Side-chain edits in a minibinder against aralkylamine N-acetyltransferase

The target is aralkylamine N-acetyltransferase from Odonata, the dragonflies and damselflies. The site on it is a mostly helical surface where hydrophobic side chains lie among charged residues and short loops. The binder is a 65-residue miniprotein. All structures and binding outcomes here are computed predictions, not measurements.

Target sequence: MASLHLGAIHQEQWFGKKQTNFSNAAEYEILPIALGDAERVLDFLRRFFFRDEPLNYAIGLTTDGRSSMHLEAHCLVTLSHGLSLMAVEGGPTGRIIGVSLNAEGKPGDADTLAVEADRCPDPKFRRILRILETVERNSDVLEKYNADRQLELRIISVDDSCRGRGVASKLLKQTIELGRRRGFPVFRVDCTSAFSAKAMERAGLPCVYSLSYEDYAKQEAERYPEEAQPPLIPSSPHTHVKCYAVKL

Starting binder: MSLQDRTLDAISRSPNERELADLLFKRFVAQAKEQGKDYDLDNEDHLREALGEFTDFFNLVVHIQ

At the start, the binder's second helix lies against target Leu35, Ala73, Leu76 and Val77, while its third reaches from target Met69 to Glu116 and Arg119. Each step edits the running best binder and is compared with it.

For the p.Leu23Val/p.Phe28Glu variant, the interface is predicted to bind far worse. Both positions are in the second helix, where Leu23 rested against target Leu35, Ala38 and Leu76, and Phe28 grazed target Met69. The variant cannot be placed reliably on the target. Trading an aromatic ring for a charge may disrupt hydrophobic packing, but this step cannot separate the edits. Neither is kept.

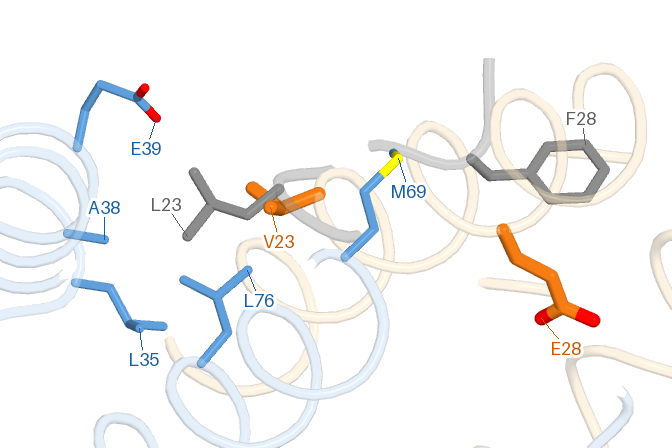
The p.Leu23Val/p.Phe28Glu edits near target Leu35, Ala38, Met69 and Leu76, with old side chains gray, new ones orange and target residues blue. Only one of the repeated predictions is pictured each time, with dashes for its possible hydrogen bonds; only those that persist from model to model count as bonds in the text.

The p.Lys26His/p.Val61Trp variant is set against the running best, and its predicted binding is inferior. In the second helix, His26 loses lysine's faint contact with target Glu39. In the third, Trp61 reaches target His70, Glu116, Phe125 and Leu129, where valine only skimmed the surface. However, binder Asn59 and Leu60 lose contacts with target Arg119 and Glu116 respectively, so the bulky ring may displace its neighbours. The pair is dropped.

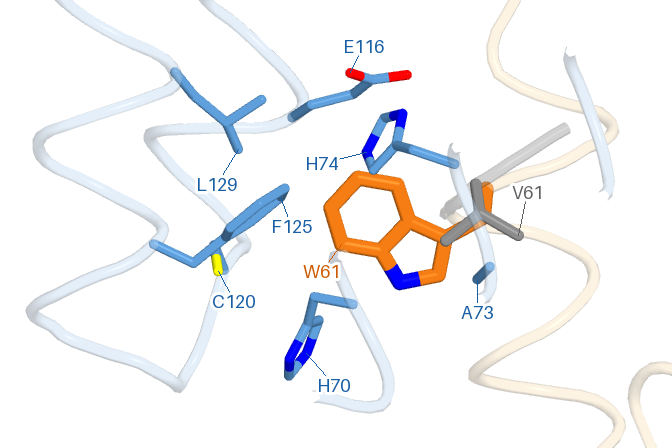
The p.Val61Trp edit with target His70, Glu116, Phe125 and Leu129.

Within the binder, the p.Gln35His change increases predicted affinity and is carried forward. Glutamine at this second-helix position had no lasting partner, whereas histidine lies against Arg66 in a target loop. Binder Gln31 also gains a hydrogen bond to target Ser67 and contact with Ser68. A flat ring plausibly gives arginine a better surface to rest on.

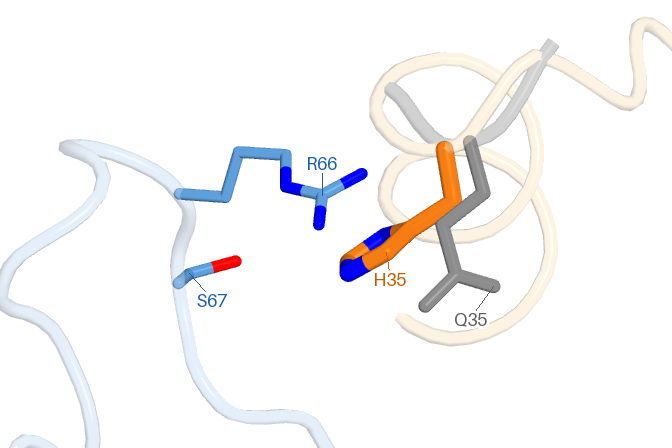
The p.Gln35His edit beside target Arg66 and Ser67, with the old binder laid onto the new pose.

Think of p.His35Tyr as a neutral edit for predicted binding. Tyrosine also meets target Arg66, consistent with either ring serving here. Binder Gln31 gives up its newly gained contacts, while binder Ile64 picks up target Thr112. His35 stays.

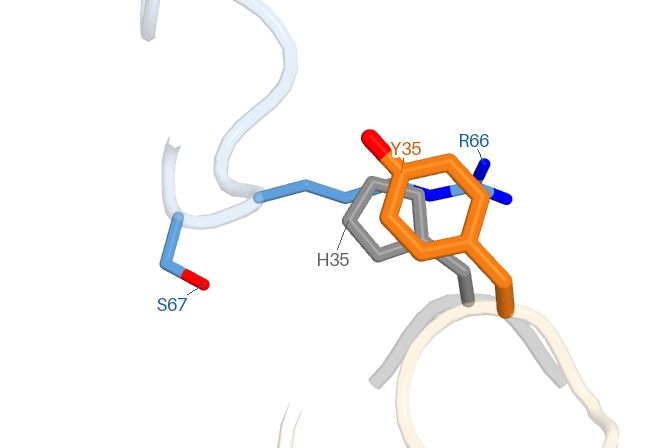
The p.His35Tyr edit beside target Arg66 and Ser67.

Here p.Arg27Lys/p.Gln31Lys is examined, and modelled binding is essentially unaffected. In the second helix, Lys27 keeps the salt bridge to target Glu72 and adds one to Glu39, though it remains near the target's like-charged Arg46. Lys31 still reaches the target's Ser67 backbone and Met69, but binder Glu34 loses its hydrogen bonds to that serine. Gains and losses may cancel, and the pair is not kept.

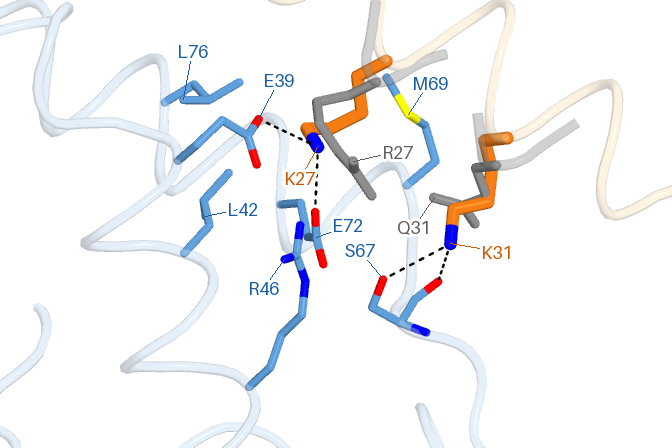
The p.Arg27Lys/p.Gln31Lys edits with target Glu39, Arg46, Ser67, Met69 and Glu72.

The p.Leu41Gln variant is predicted to bind no differently. This position lies in a binder loop, and neither side chain makes sustained contact with the target, which probably explains why added polarity matters so little. Leu41 remains.

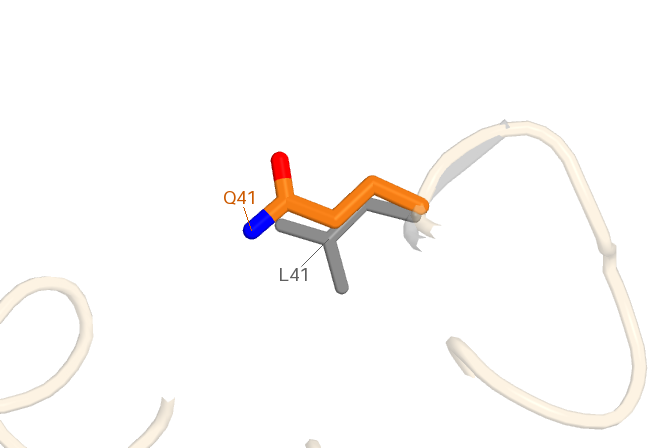
The p.Leu41Gln edit, with no target residue close enough to be drawn.

Set against the running best, p.Leu23Val/p.Phe57Leu shows superior predicted binding, and both edits are carried forward. Val23 touches target Leu76 where leucine met Leu35 and Ala38. In the third helix, Leu57 keeps target Met69 and His70 but releases Ala73. Binder Leu20 and Val61 take over target Leu35 and Ala73 respectively, suggesting that smaller side chains let the helices settle differently. Since Val23 is tolerated here, Glu28 becomes the likelier cause of the first step's result.

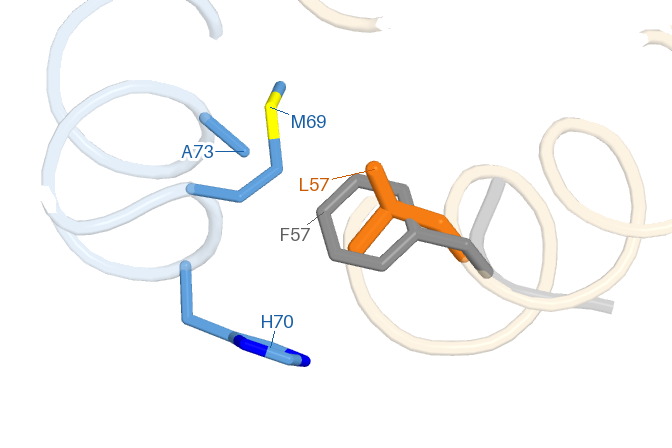
The p.Phe57Leu edit with target Met69, His70 and Ala73.

The p.Val23Tyr/p.Gln65Thr change sharply decreases predicted affinity and is discarded. Tyr23 loses valine's contact with target Leu76 and finds no stable substitute, while binder Leu20 and Arg27 also shed contacts. At the binder's tail, threonine brushes target Thr112 just as glutamine did. A ring too large for position 23 is the likelier explanation, although it is not tested alone.

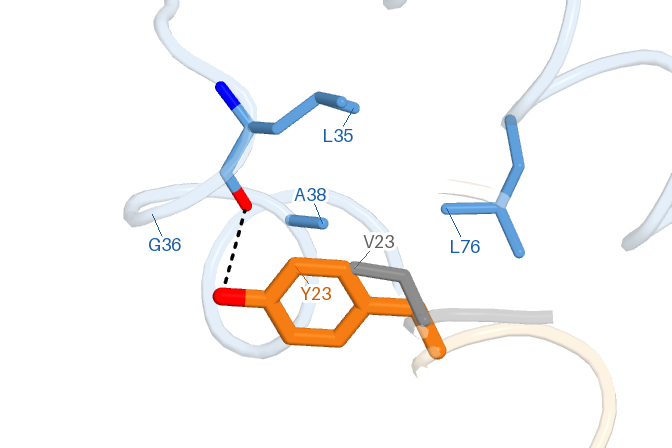
The p.Val23Tyr edit with target Leu35, Gly36, Ala38 and Leu76.

Think of p.Gln31Asn as a downgrade to predicted binding at this step. The shorter amide keeps the hydrogen bond to the target's Ser67 backbone and the contact with Met69, but no longer packs against that serine. Elsewhere, binder Asn16, Phe28 and Ile64 lose contacts while Glu34, Asn59 and Val61 gain them, leaving no clear cause. Gln31 stays.

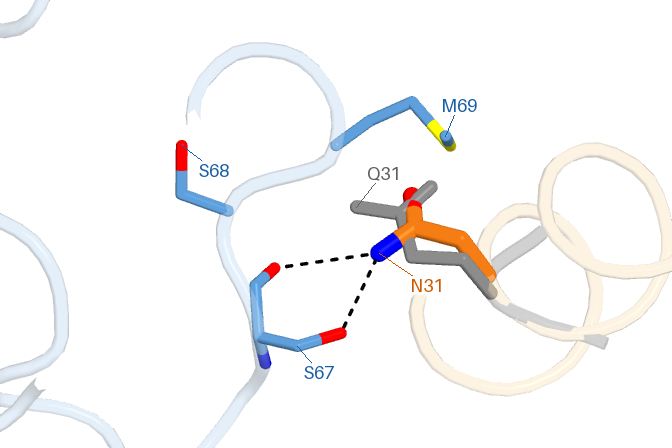
The p.Gln31Asn edit with target Ser67, Ser68 and Met69.

Next p.Arg27Phe is examined, and computed binding is about the same. Arginine formed a salt bridge with target Glu72 and a hydrogen bond with Ser67, but sat near the positive Arg46. Phenylalanine instead lies against target Ala38, Glu39, Leu42 and Leu76. Nonpolar packing and relief from repulsion may offset the lost polar bonds. Arg27 is retained.

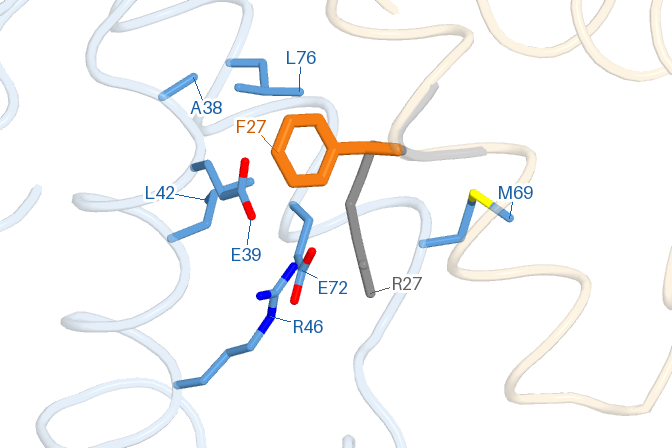
The p.Arg27Phe edit with target Ala38, Glu39, Leu42, Arg46, Glu72 and Leu76.

For the p.Leu20Phe variant, the interface is expected to bind worse. Leu20, in the second helix, nestles among target Leu35, Leu76, Val77 and Ser80. Phenylalanine misses Val77, and binder Asn16 loses its hydrogen bond to the target's Ser80 backbone. Both side chains are hydrophobic, so shape is the probable difference: a rigid ring may fit less well than branched leucine. Leu20 stays.

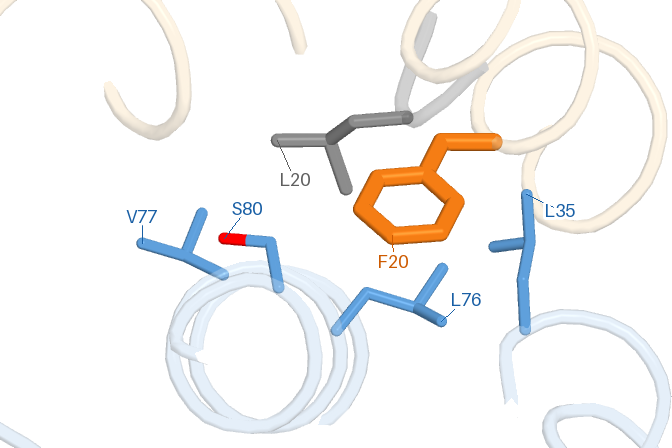
The p.Leu20Phe edit with target Leu35, Leu76, Val77 and Ser80.

The p.Leu20Arg/p.Leu60Pro variant is set against the running best, and its predicted binding is far inferior. No dependable arrangement of the complex emerges. Arginine would bring a charge into the largely hydrophobic patch that binder Leu20 filled. Proline, which lacks a backbone amide hydrogen, could distort the third helix where Leu60 leaned on target Glu116 and Arg119. Either could be responsible, and both are dropped.

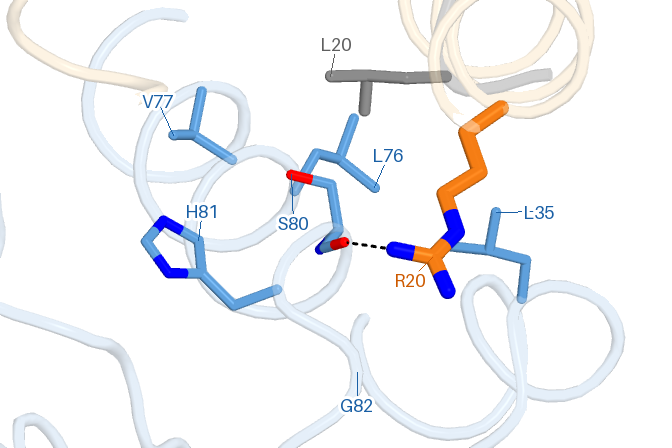
The p.Leu20Arg edit with target Leu35, Leu76, Val77 and Ser80.

Within the binder, p.Ile64Pro increases predicted affinity and joins the running best. Isoleucine touched target Val115, Glu116 and Arg119. Proline sits against target Thr112 and Glu116, and its backbone hydrogen-bonds to Arg119, while binder Gln65 takes up target Val115. Position 64 is in the terminal loop, where proline's rigidity may steady the tail without interrupting a helix.

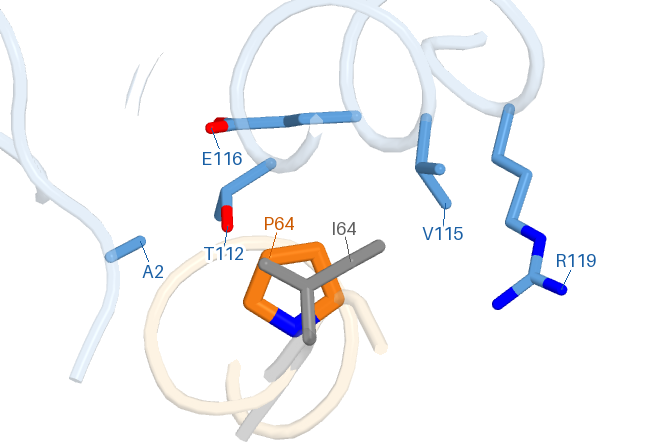
The p.Ile64Pro edit with target Thr112, Val115, Glu116 and Arg119.

Think of p.Leu57Met/p.Val61Leu as a downgrade to modelled binding. Met57 holds target Met69 but loses His70, and Leu61 holds target His74 but loses Ala73. The binder's tail also gives up contacts with target Thr112 and Glu116. The longer side chains may shift the third helix, though their separate effects are unknown. Neither is kept.

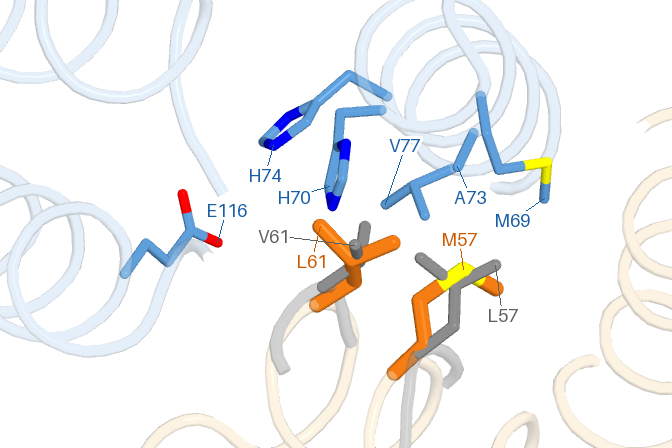
The p.Leu57Met/p.Val61Leu edits with target Met69, His70, Ala73 and His74.

Here p.Gln31Asn is examined again, now alongside Pro64, and predicted binding is essentially unaffected. Asparagine keeps the target's Ser67 backbone and Met69 but loses the bond to the serine side chain. The contrast with its earlier result suggests that an edit's cost can depend on the rest of the binder. Gln31 remains.

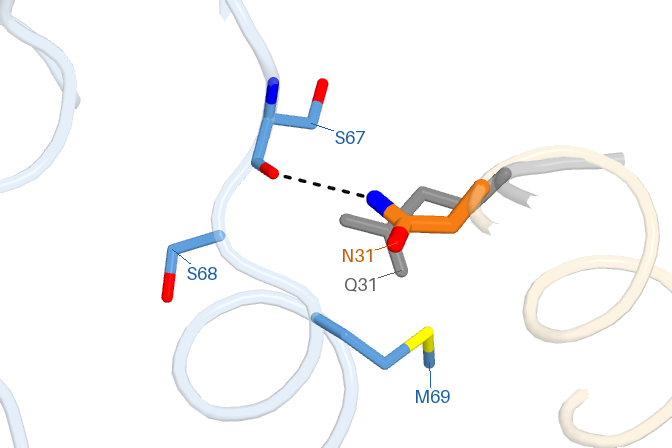
The p.Gln31Asn edit beside target Ser67, Ser68 and Met69.

For the p.Gln31Val/p.Glu34Asn variant, the interface is predicted to bind no differently. Val31 touches target Ser67 and Met69 but cannot make glutamine's hydrogen bonds. One helical turn along, where glutamate only grazed Ser67, Asn34 meets target Arg66 and bonds to the Ser67 backbone. Binder His35 now bonds to that backbone too, so neighbours appear to compensate. The pair is not adopted.

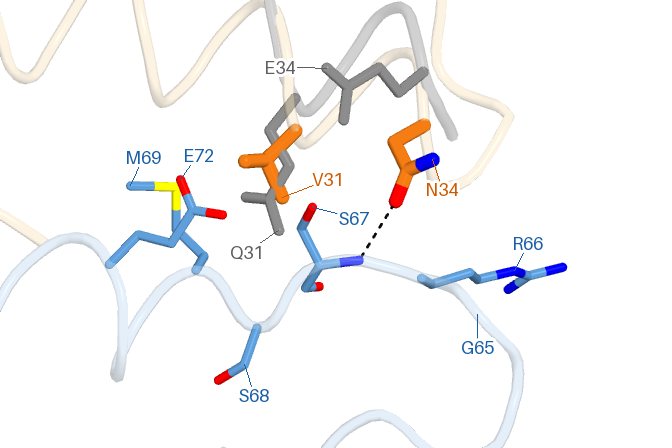
The p.Gln31Val/p.Glu34Asn edits with target Arg66, Ser67 and Met69.

Set against the running best, p.Leu57Phe is about indistinguishable in predicted binding. The restored ring keeps target Met69 and His70 and regains Ala73 without evident benefit. This hints that Val23 drove the earlier paired gain, although the binder has since acquired Pro64. Leu57 stays.

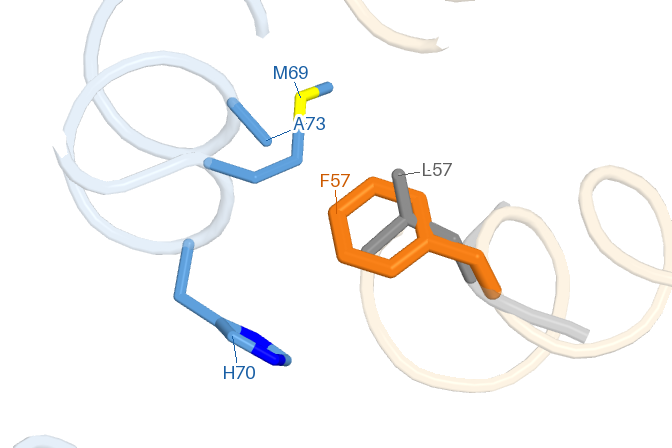
The p.Leu57Phe edit with target Met69, His70 and Ala73.

The p.Glu17Tyr/p.Leu60His change greatly decreases predicted affinity and is rejected. Position 17, in the second helix, has no persistent target contact either way. His60 keeps target Glu116 and Arg119 and adds Cys120, yet binder Asn16, Leu57 and Pro64 each lose a contact. A polar ring may replace leucine poorly, but the contacts do not fully explain so large a drop, and Tyr17 may contribute.

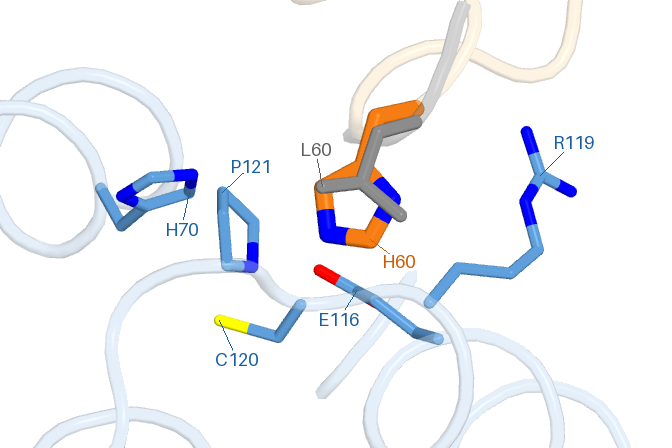
The p.Leu60His edit with target His70, Glu116, Arg119 and Cys120.

The overall best design carries p.Leu23Val/p.Gln35His/p.Phe57Leu/p.Ile64Pro and is predicted to bind far better than the start, with a confidently modelled interface.

Final binder: MSLQDRTLDAISRSPNERELADVLFKRFVAQAKEHGKDYDLDNEDHLREALGEFTDLFNLVVHPQ

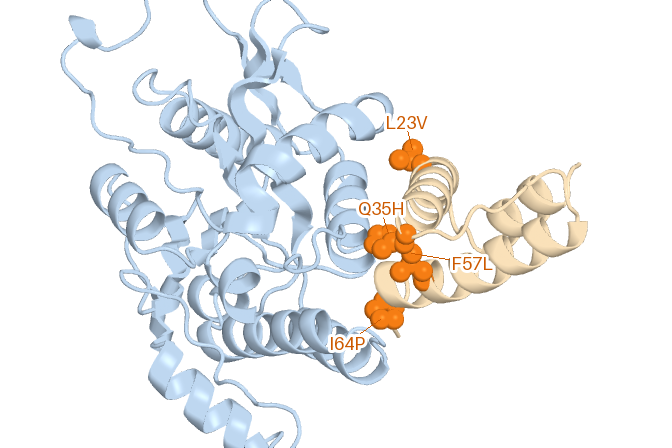
The whole final complex, with the target pale blue, the binder pale orange and side chains that differ from the start as orange spheres.

Against this target, the predictions favor aliphatic side chains on the patch around target Leu76, supplied by binder Leu20, Val23 and Leu24, with Asn16 bonding to the target's Ser80 backbone at the edge. They favor a ring, histidine or tyrosine, at binder position 35 beside target Arg66. Binder positions 27 and 31 are more permissive: the first accepts a positive or an aromatic side chain, and the second does well as glutamine, though substitutes can serve when some hydrogen bonding to target Ser67 survives.

Along the binder's third helix, the predictions favor leucine or phenylalanine at 57 against target Met69 and His70, leucine at 60 against target Glu116 and Arg119, and valine at 61 against target Ala73 and His74, followed by proline at 64 in the tail. They disfavor phenylalanine at binder position 20. On the weaker evidence of paired edits, they also argue against charge at 20 or 28, a large ring at 23, proline or histidine at 60, and extra bulk at 61.